Oily side chains and charged ones make different demands of a binder: the first favor being covered, while the second are costly to take out of water unless they are given a partner. The site on this target, a SUKH-4 family immunity protein from Streptomyces hokutonensis, mixed the two, with aromatic and aliphatic residues lying among several aspartates and an arginine.

The target sequence, possibly one domain of the protein: MEGFLTTLRYHYAEEYVSVVGDQSAREYLVNRGIPETEGFFAGGVSGDQEKVTTSLGLSLLYIGRADDPRGFFAIGCENGEVYYVMPHATFLANSSPRQFAESLEMYVSVTSDRSIVDDPEAVEGALRSALIGIDPPAIEDSGSLWNDVLSDVMIGIYGDDEEDD

The starting binder, a nanobody: QVQLVESGGGLVQAGGSLRLSCAASGSTSDIYLIGWYRQAPGKQREVVATSDGWGTPNYADSVKGRFTISRDNDKNTVDLQMNNLKPEDTADYYCRAEKALGFLRSRDYWGQGTQVTVSS

Structure prediction before any mutation:
Amino acid sequence: MEGFLTTLRYHYAEEYVSVVGDQSAREYLVNRGIPETEGFFAGGVSGDQEKVTTSLGLSLLYIGRADDPRGFFAIGCENGEVYYVMPHATFLANSSPRQFAESLEMYVSVTSDRSIVDDPEAVEGALRSALIGIDPPAIEDSGSLWNDVLSDVMIGIYGDDEEDD
Amino acid sequence: QVQLVESGGGLVQAGGSLRLSCAASGSTSDIYLIGWYRQAPGKQREVVATSDGWGTPNYADSVKGRFTISRDNDKNTVDLQMNNLKPEDTADYYCRAEKALGFLRSRDYWGQGTQVTVSS
């Protein structure tokens, strides 16, 4: 039994993702799906293939959100990349849905690893090393989603959430 | 840091209207949710209306159709127009903002509150 992932995965209908040009991305979203990840990713759909065009001209298809209304995850219709979209900014998350799913799995694995969980520097190092192996572009840009997550992990923000002060 | 100051509370007869205003100051650019909560004597604080970073309003069922939340980015204010007020709307009304400090980290800010009393 894998110690880091016991969650359900969200699968998309073929018709919903038909606007995504990348065949391997479509097949992954339909057949494998993205792991439902508490506090990070809940899969879903928006209308009948509603697309969001960013100020950079990206045509994005909604695929899910985090727990709060901060933003949502979307896939690039032309390139199959996964983005996190906020009202005033769009961040690359991963180069593909497969790499996004694998990154989420590693996030859960390292943040719940009892041998390192009490040492934020060790958790950050493990996650960073895993992300380099999964999807180097996801952490090359300092403005990427995973770089922001790594910064939070370094200061102990992961797993058990604290109450607001 | 964010500071929130409410105004507009007071005494009003049932069926009347009031407009609450919340002025936000400080580092307000990363506020992704802002809205109004209320607490009646002896009850738990409850959400009344919120506006997210997309401008999408959400309302408690008890106030839908009577209350309207609006956001003015130029004034850094969020207002709650309260119409057809009922005695059940009597409460302390609080402004709350949620600010992103990162993807996983956020912080809530609360105003001091403004009292609304609806007489029958």
């Amino acid at each position: 039994m894998e110690g880091f992932l016991t969650t359900l995965r969200y699968h998309y209908a073929e018709e919903y993702v038909s606007v995504v040009g990348d065949q391997s991305a479509r097949e992954y979203l339909v057949n494998r799906g993205i792991p439902e990840t508490e506090g990070f990713f809940a899969g879903g759909v928006s209308g009948d293939q509603e697309k969001v065009t960013t100020s950079l001209g990206l045509s994005l298809l909604y695929i899910g959100r985090a727990d709060d209304p901060r933003g949502f995850f979307a896939i690039g219709c032309e390139n199959g990349e996964v983005y996190y979209v906020m009202p005033h900014a769009t961040f690359l998350a991963n180069s593909s849905p497969r790499q996004f799913a694998e990154s989420l799995e590693m996030y859960v694995s390292v943040t719940s690893d009892r041998s390192i969980v009490d040492d934020p520097e060790a958790v950050e190092g493990a996650l960073r090393s895993a992300l380099i192996g999964i999807d180097p572009p996801a952490i090359e840009d300092s403005g990427s989603l995973w770089n922001d997550v790594l910064s939070d992990v370094m200061i102990g923000i992961y797993g058990d959430d604290e109450e607001d002060d | 840091q964010v500071q929130l100051v409410e105004s507009g509370g007071g005494l009003v007869q049932a069926g009347g209207s009031l407009r609450l205003s919340c002025a936000a100051s400080g580092s307000t650019s990363d506020i992704y949710l802002i809205g109004w909560y209320r607490q009646a004597p002896g009850k738990q604080r409850e959400v009344v209306a919120t506006s997210d970073g997309w401008g999408t309003p959400n309302y408690a069922d008890s106030v839908k159709g009577r209350f309207t939340i609006s956001r003015d980015n130029d004034k850094n204010t969020v207002d709650l127009q309260m119409n057809n007020l009922k005695p059940e709307d009597t409460a302390d009304y609080y402004c709350r903002a949620e600010k992103a400090l990162g993807f996983l980290r956020s912080r809530d800010y609360w105003g001091q509150g403004t009292q609304v009393t609806v007489s029958s």

Residues are numbered sequentially along each chain, not by an antibody scheme. All structures and outcomes here are computed predictions, plausible but never verified by measurement.

At the start, the binder's CDR3 set Phe103 against the target's Phe40, Phe73, Tyr84, Leu145 and Val149, with Leu104 and Arg105 touching the target's Asp152 and Ile157, respectively. Trp54 in CDR2 covered the target's Phe72, Val85, Met86 and Pro87, and Tyr32 in CDR1 lay along its Asp68, Pro69 and Arg70. Each round applied substitutions to the running best and was judged against it.

Round 1 tried R96Y/G102R/R107Y, which was predicted to be severely damaging. The binder's Gly102 had made a backbone hydrogen bond to the target's Arg70, whereas neither replaced arginine had a steady contact. The variant could not be placed reliably. Losing glycine may have strained CDR3, though the three effects could not be separated.

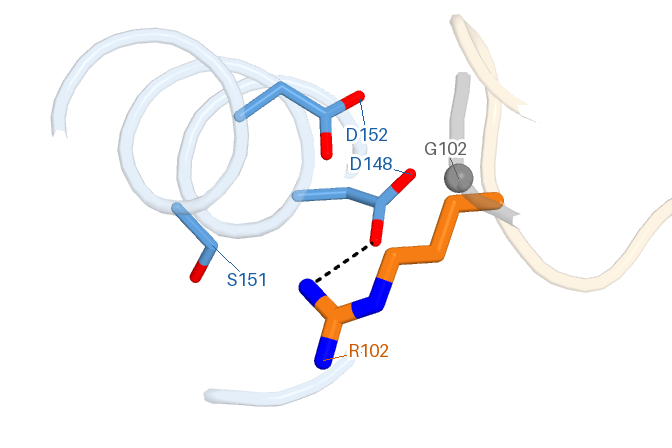
G102R near the target's Asp148, Ser151 and Asp152, with the old side chain in gray, the new one in orange and target residues in blue. In every panel, a dashed line is a polar contact in that particular model; the text goes by what most predictions agree on, which may be fewer bonds.

In round 2, D52E/G53A was expected to reduce affinity. These CDR2 residues had only grazed the target's Pro69 and Pro87, and the variant had no dependable binding mode. Such light contacts did not explain the result.

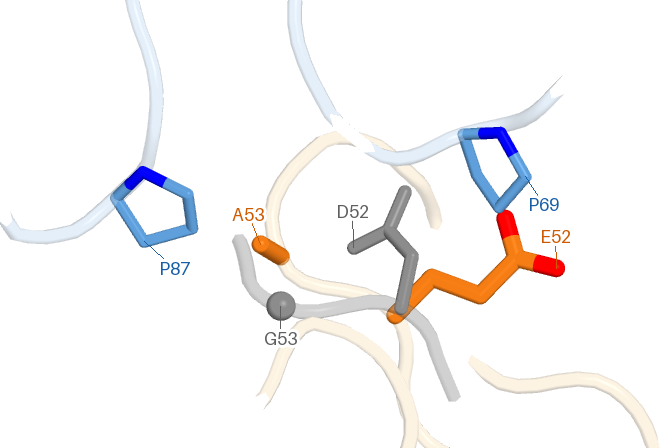
D52E/G53A beside the target's Pro69 and Pro87.

Y32E/S106L, in round 3, brought a large predicted loss. The binder's Ser106 had scarcely met the target, but Tyr32 had rested on the target's Asp68, Pro69 and Arg70. No trustworthy complex emerged, perhaps because glutamate gave up that packing and brought negative charge toward Asp68.

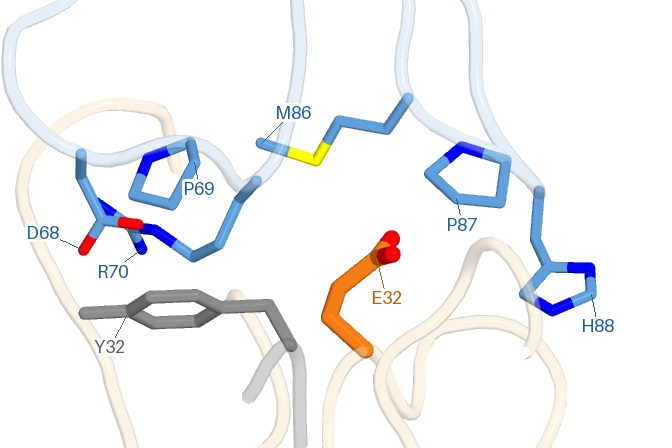
Y32E with the target's Asp68, Pro69, Arg70, Met86, Pro87 and His88.

Round 4's F103S/R107Y was predicted to diminish binding sharply. The variant's position was uncertain, but a small, polar serine could hardly have filled the hydrophobic pocket that the binder's Phe103 had occupied. The substitution at binder position 107, shared with round 1, may also have contributed.

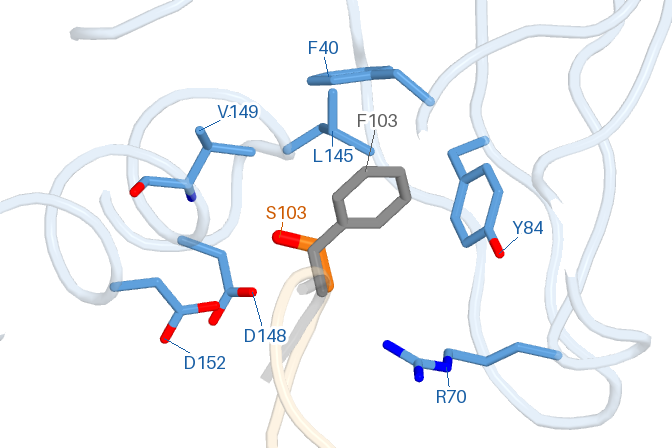
F103S, laid onto the earlier design's pose, among the target's Phe40, Arg70, Tyr84, Leu145, Asp148, Val149 and Asp152.

Round 5 introduced F103Y/L104F/S106R, which was expected to enhance affinity and became the running best. The binder's Tyr103 kept the pocket contacts of phenylalanine and added a hydrogen bond to the backbone of the target's Phe40. Phe104 reached beyond leucine's contact with the target's Asp152 to Phe40, Tyr107 and Gly159. Arg106 formed a salt bridge with the target's Asp68, and the binder's Arg105 gained a backbone hydrogen bond to Asp152. Added packing and new polar partners plausibly both helped, but no one substitution could take the credit.

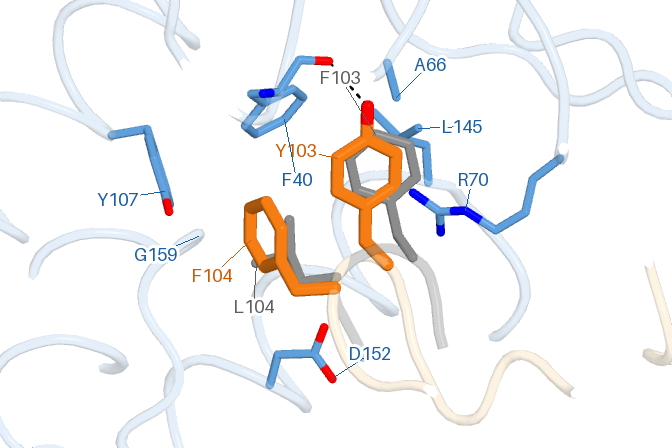
F103Y/L104F with the target's Phe40, Ala66, Arg70, Tyr107, Leu145, Asp152 and Gly159.

With D52G/F104K in round 6, predicted binding fell steeply, and the modelled binder found no convincing place on the target. Its Asp52 had been marginal at the interface, while Phe104 had packed against the target's Phe40 and Tyr107. Lysine's charge may have suited those rings poorly, even with the target's Asp152 close by.

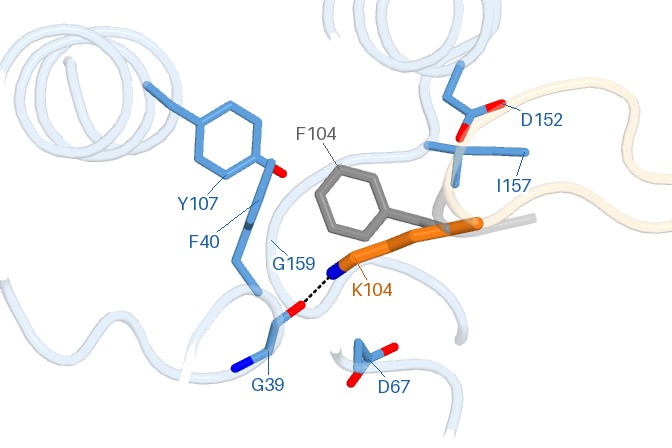
F104K near the target's Gly39, Phe40, Asp67, Tyr107, Asp152, Ile157 and Gly159.

Round 7, F104L/R105N, was predicted to boost binding and was carried forward. The restored Leu104 kept the contacts with the target's Phe40, Tyr107 and Asp152 and added Val149 and Ile157. Asn105 still touched Ile157 but gave up arginine's salt bridge to Asp152, hydrogen bond to Ser151 and packing on Ile155. Elsewhere, the binder's Leu33 settled against the target's Pro69. A better fit for leucine might have outweighed the losses, but the contacts did not fully account for the result.

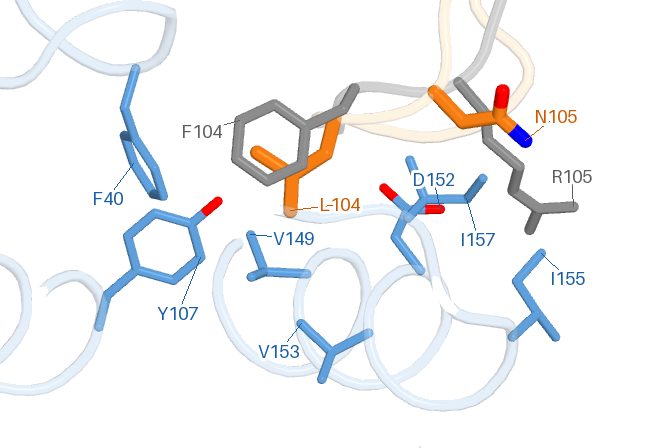
F104L/R105N with the target's Phe40, Tyr107, Val149, Asp152, Val153, Ile155 and Ile157.

For round 8, G53Y/L104R, the prediction was a heavy loss. No reliable arrangement was found for the complex. Like lysine before it, arginine put a charge where binder residue 104 had made largely nonpolar contacts. Tyrosine might also have crowded CDR2 where Gly53 had just brushed the target's Pro87.

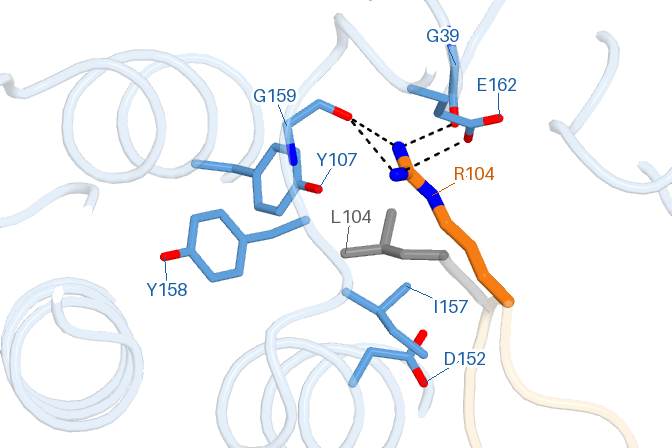
L104R near the target's Gly39, Tyr107, Asp152, Ile157, Tyr158, Gly159 and Glu162.

G102N/Y103W followed in round 9 and was expected to reduce affinity greatly. The binder's Tyr103 had both filled its pocket and bonded to the backbone of the target's Phe40. Tryptophan is bulkier and lacks that hydroxyl, and asparagine may have restricted the loop at Gly102. Either could explain why the variant had no well-defined placement.

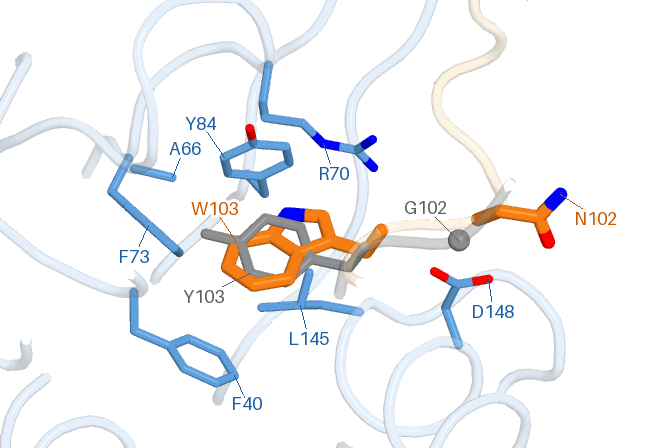
G102N/Y103W among the target's Phe40, Ala66, Arg70, Phe73, Tyr84, Leu145 and Asp148.

Round 10 tested Y32Q/W54D, predicted to be highly damaging. The binder lost Tyr32's ring along with Trp54, which had spread over the target's Phe72, Val85, Met86 and Pro87 and donated a hydrogen bond to the backbone of Pro69. Aspartate is ill suited to either job, a likely reason that no credible complex was modelled.

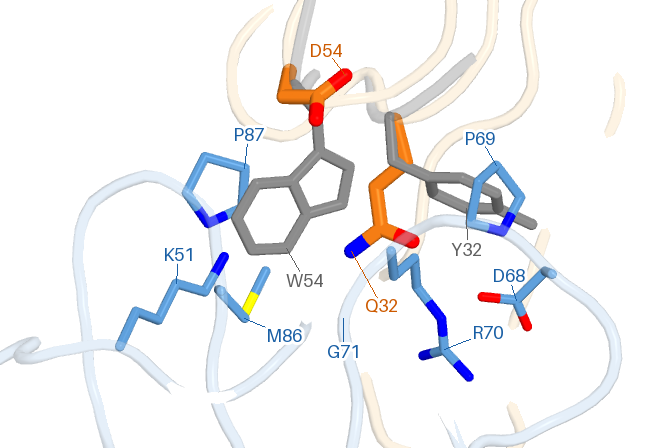
Y32Q/W54D, laid onto the earlier design's pose, with the target's Lys51, Asp68, Pro69, Arg70, Gly71, Met86 and Pro87.

In round 11, Y103L/L104F/R106N gave a large predicted loss and left the binding mode unresolved. It removed the binder's Tyr103 from the pocket, along with Arg106's salt bridges to the target's Asp67 and Asp68. Phenylalanine at 104 had already been accommodated in round 5, so the other two substitutions seemed likelier causes.

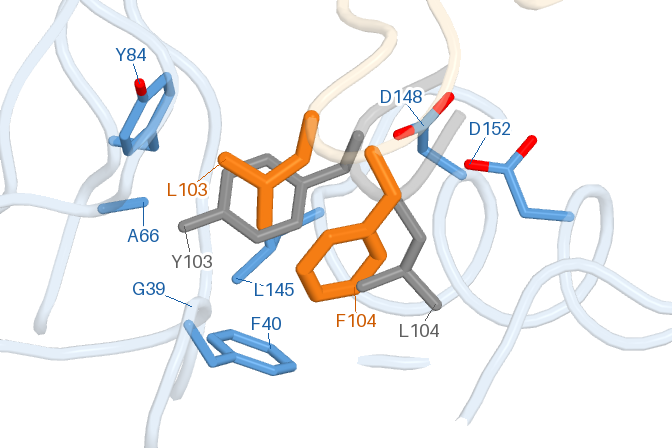
Y103L/L104F with the target's Gly39, Phe40, Ala66, Tyr84, Leu145, Asp148 and Asp152.

Round 12's R106H/D108E was predicted to be tolerated, with essentially no change, so the round 7 design remained the running best. The binder's His106 only skimmed the target's Asp68 and Arg70, and residue 108 had no steady contact in either form. Arginine's salt bridges may have been worth little on balance, since it had also sat close to the like charge of Arg70. That pointed to Tyr103 as the costlier loss in round 11.

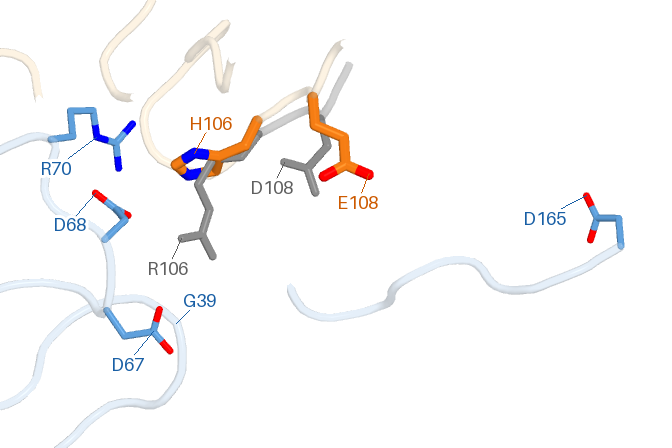
R106H/D108E near the target's Gly39, Asp67, Asp68, Arg70 and Asp165.

Y32P/L33I, in round 13, was predicted to diminish binding. The binder's Pro32 kept only a faint touch on the target's Arg70, and Ile33 lost leucine's contact with Pro69. Trp54's hydrogen bond moved from the backbone of Pro69 to that of Arg70. The binder's Glu98 gained a salt bridge to Arg70 but also approached the target's negative Asp68. These adjustments apparently did not make up for the lost CDR1 packing.

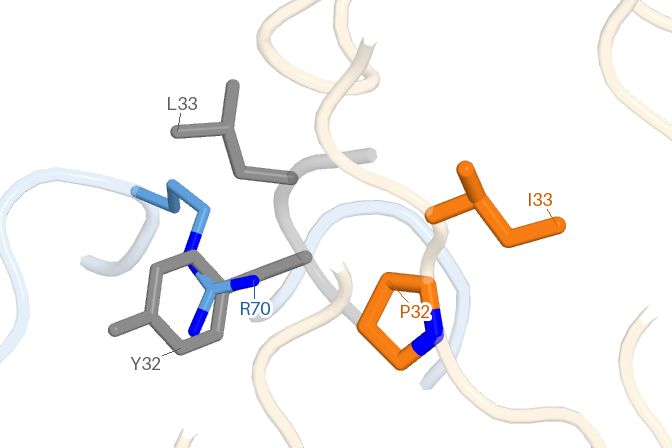
Y32P/L33I beside the target's Arg70, with the old binder laid onto the new pose.

Round 14 brought L33W/L104V and a steep predicted drop in affinity. The variant could not be positioned with any certainty. Valine may have been too short to reach the target residues that Leu104 had touched, or tryptophan too large for Leu33's place against the target's Pro69.

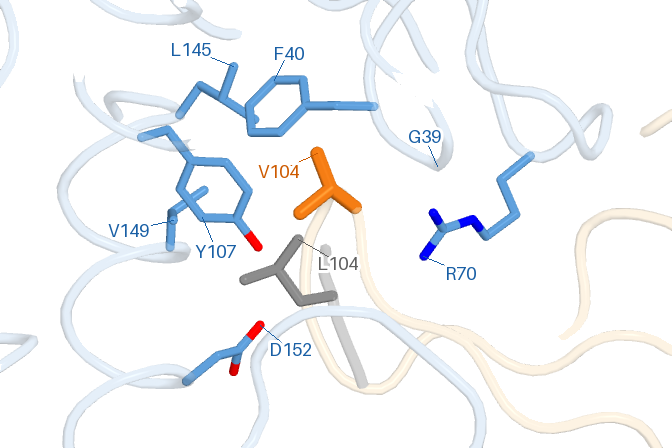
L104V near the target's Gly39, Phe40, Arg70, Tyr107, Leu145, Val149 and Asp152.

In round 15, Y32A/Y103H was expected to weaken binding greatly, and no dependable structure resulted. Alanine offered little to replace the binder's Tyr32 along the target's Asp68 to Arg70 loop. Histidine kept a ring at 103, but a smaller, more polar one that probably matched the pocket poorly.

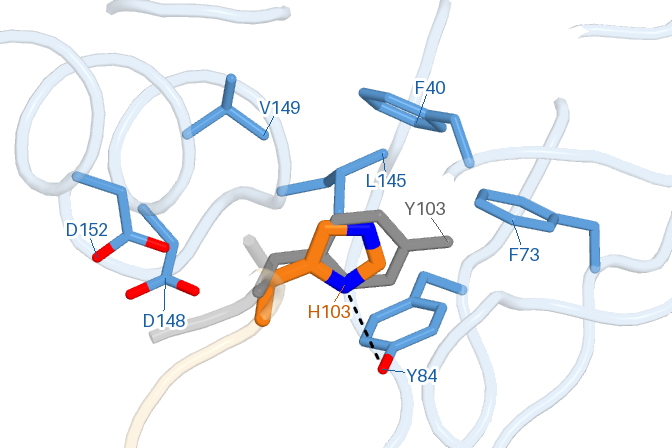
Y103H among the target's Phe40, Phe73, Tyr84, Leu145, Asp148, Val149 and Asp152.

Round 16, Y32I/L33E, was predicted to be advantageous and became the running best. The binder shifted on the target: Ile32 packed against the target's Arg70, Met86 and Pro87, while Glu33 traded leucine's contact with Pro69 for a salt bridge to Arg70. The binder's Asp30 also came to rest on the target's His88. Trp54's hydrogen bond moved just as in round 13, so that switch alone was unlikely to explain the predicted gain. The clearer difference was that CDR1 now supplied both nonpolar packing and a complementary charge.

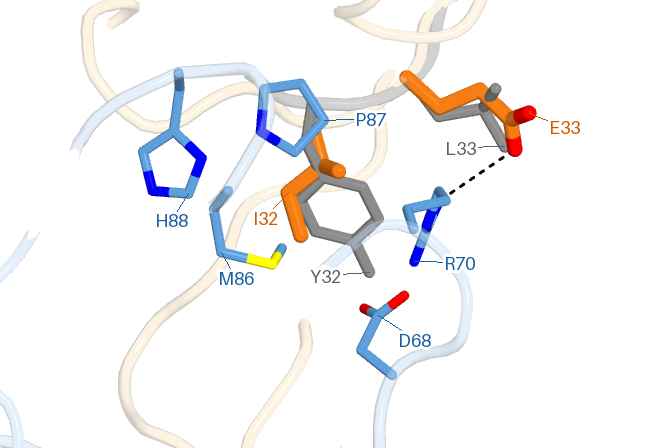
Y32I/L33E with the target's Asp68, Arg70, Met86, Pro87 and His88, the old binder laid onto the new pose.

G102S/Y103L, in round 17, was predicted to be strongly damaging, and the binder's placement became doubtful. Its Gly102 had made only glancing contacts, but Tyr103 had filled the pocket and hydrogen bonded to the backbones of the target's Phe40 and Asp67. Leucine could supply neither the flat ring nor the hydroxyl, and serine may have constrained the loop.

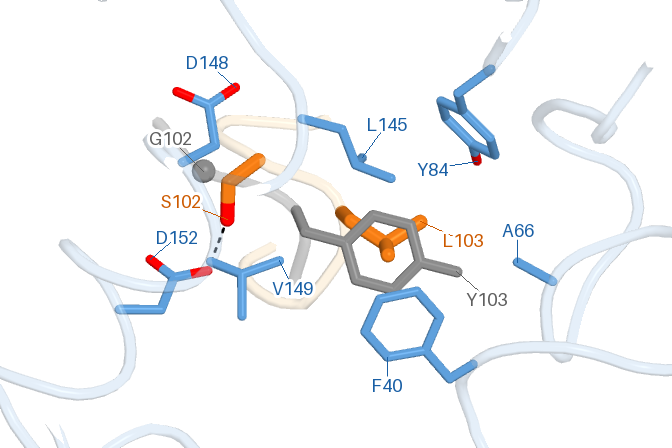
G102S/Y103L among the target's Phe40, Ala66, Tyr84, Leu145, Asp148, Val149 and Asp152.

The best design overall came from round 16 and differed from the start by Y32I/L33E/F103Y/R105N/S106R. It was predicted to bind far better than the starting nanobody, with a confidently modelled interface.

Its sequence: QVQLVESGGGLVQAGGSLRLSCAASGSTSDIIEIGWYRQAPGKQREVVATSDGWGTPNYADSVKGRFTISRDNDKNTVDLQMNNLKPEDTADYYCRAEKALGYLNRRDYWGQGTQVTVSS

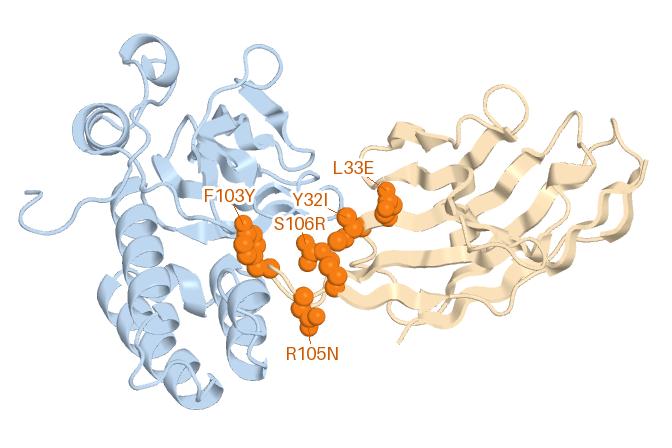
The whole final complex, with the target in pale blue, the binder in pale orange and the side chains that differ from the start as orange spheres.

Because substitutions always came in groups, the preferences at single positions are inferences. The predictions favor a six-membered aromatic ring at binder position 103, ideally tyrosine, to fill the pocket formed by the target's Phe40, Phe73, Tyr84, Leu145 and Val149 and bond to the nearby backbone. At 104 they favor leucine, or otherwise phenylalanine, with the backbone of this CDR3 stretch bonding to the target's Asp152. They also favor keeping Trp54 over the target's Phe72 and Val85 to Pro87 patch, and pairing a sizeable hydrophobic residue at 32 with a glutamate at 33 that engages the target's Arg70.

Binder positions 105 and 106 appear more forgiving, since salt bridges at either could be given up with no overall predicted loss. The things to avoid, according to the predictions, are other shapes at 103, a positive or short side chain at 104, an acid at 54, a small or polar residue at 32, and probably any replacement of Gly53 or Gly102.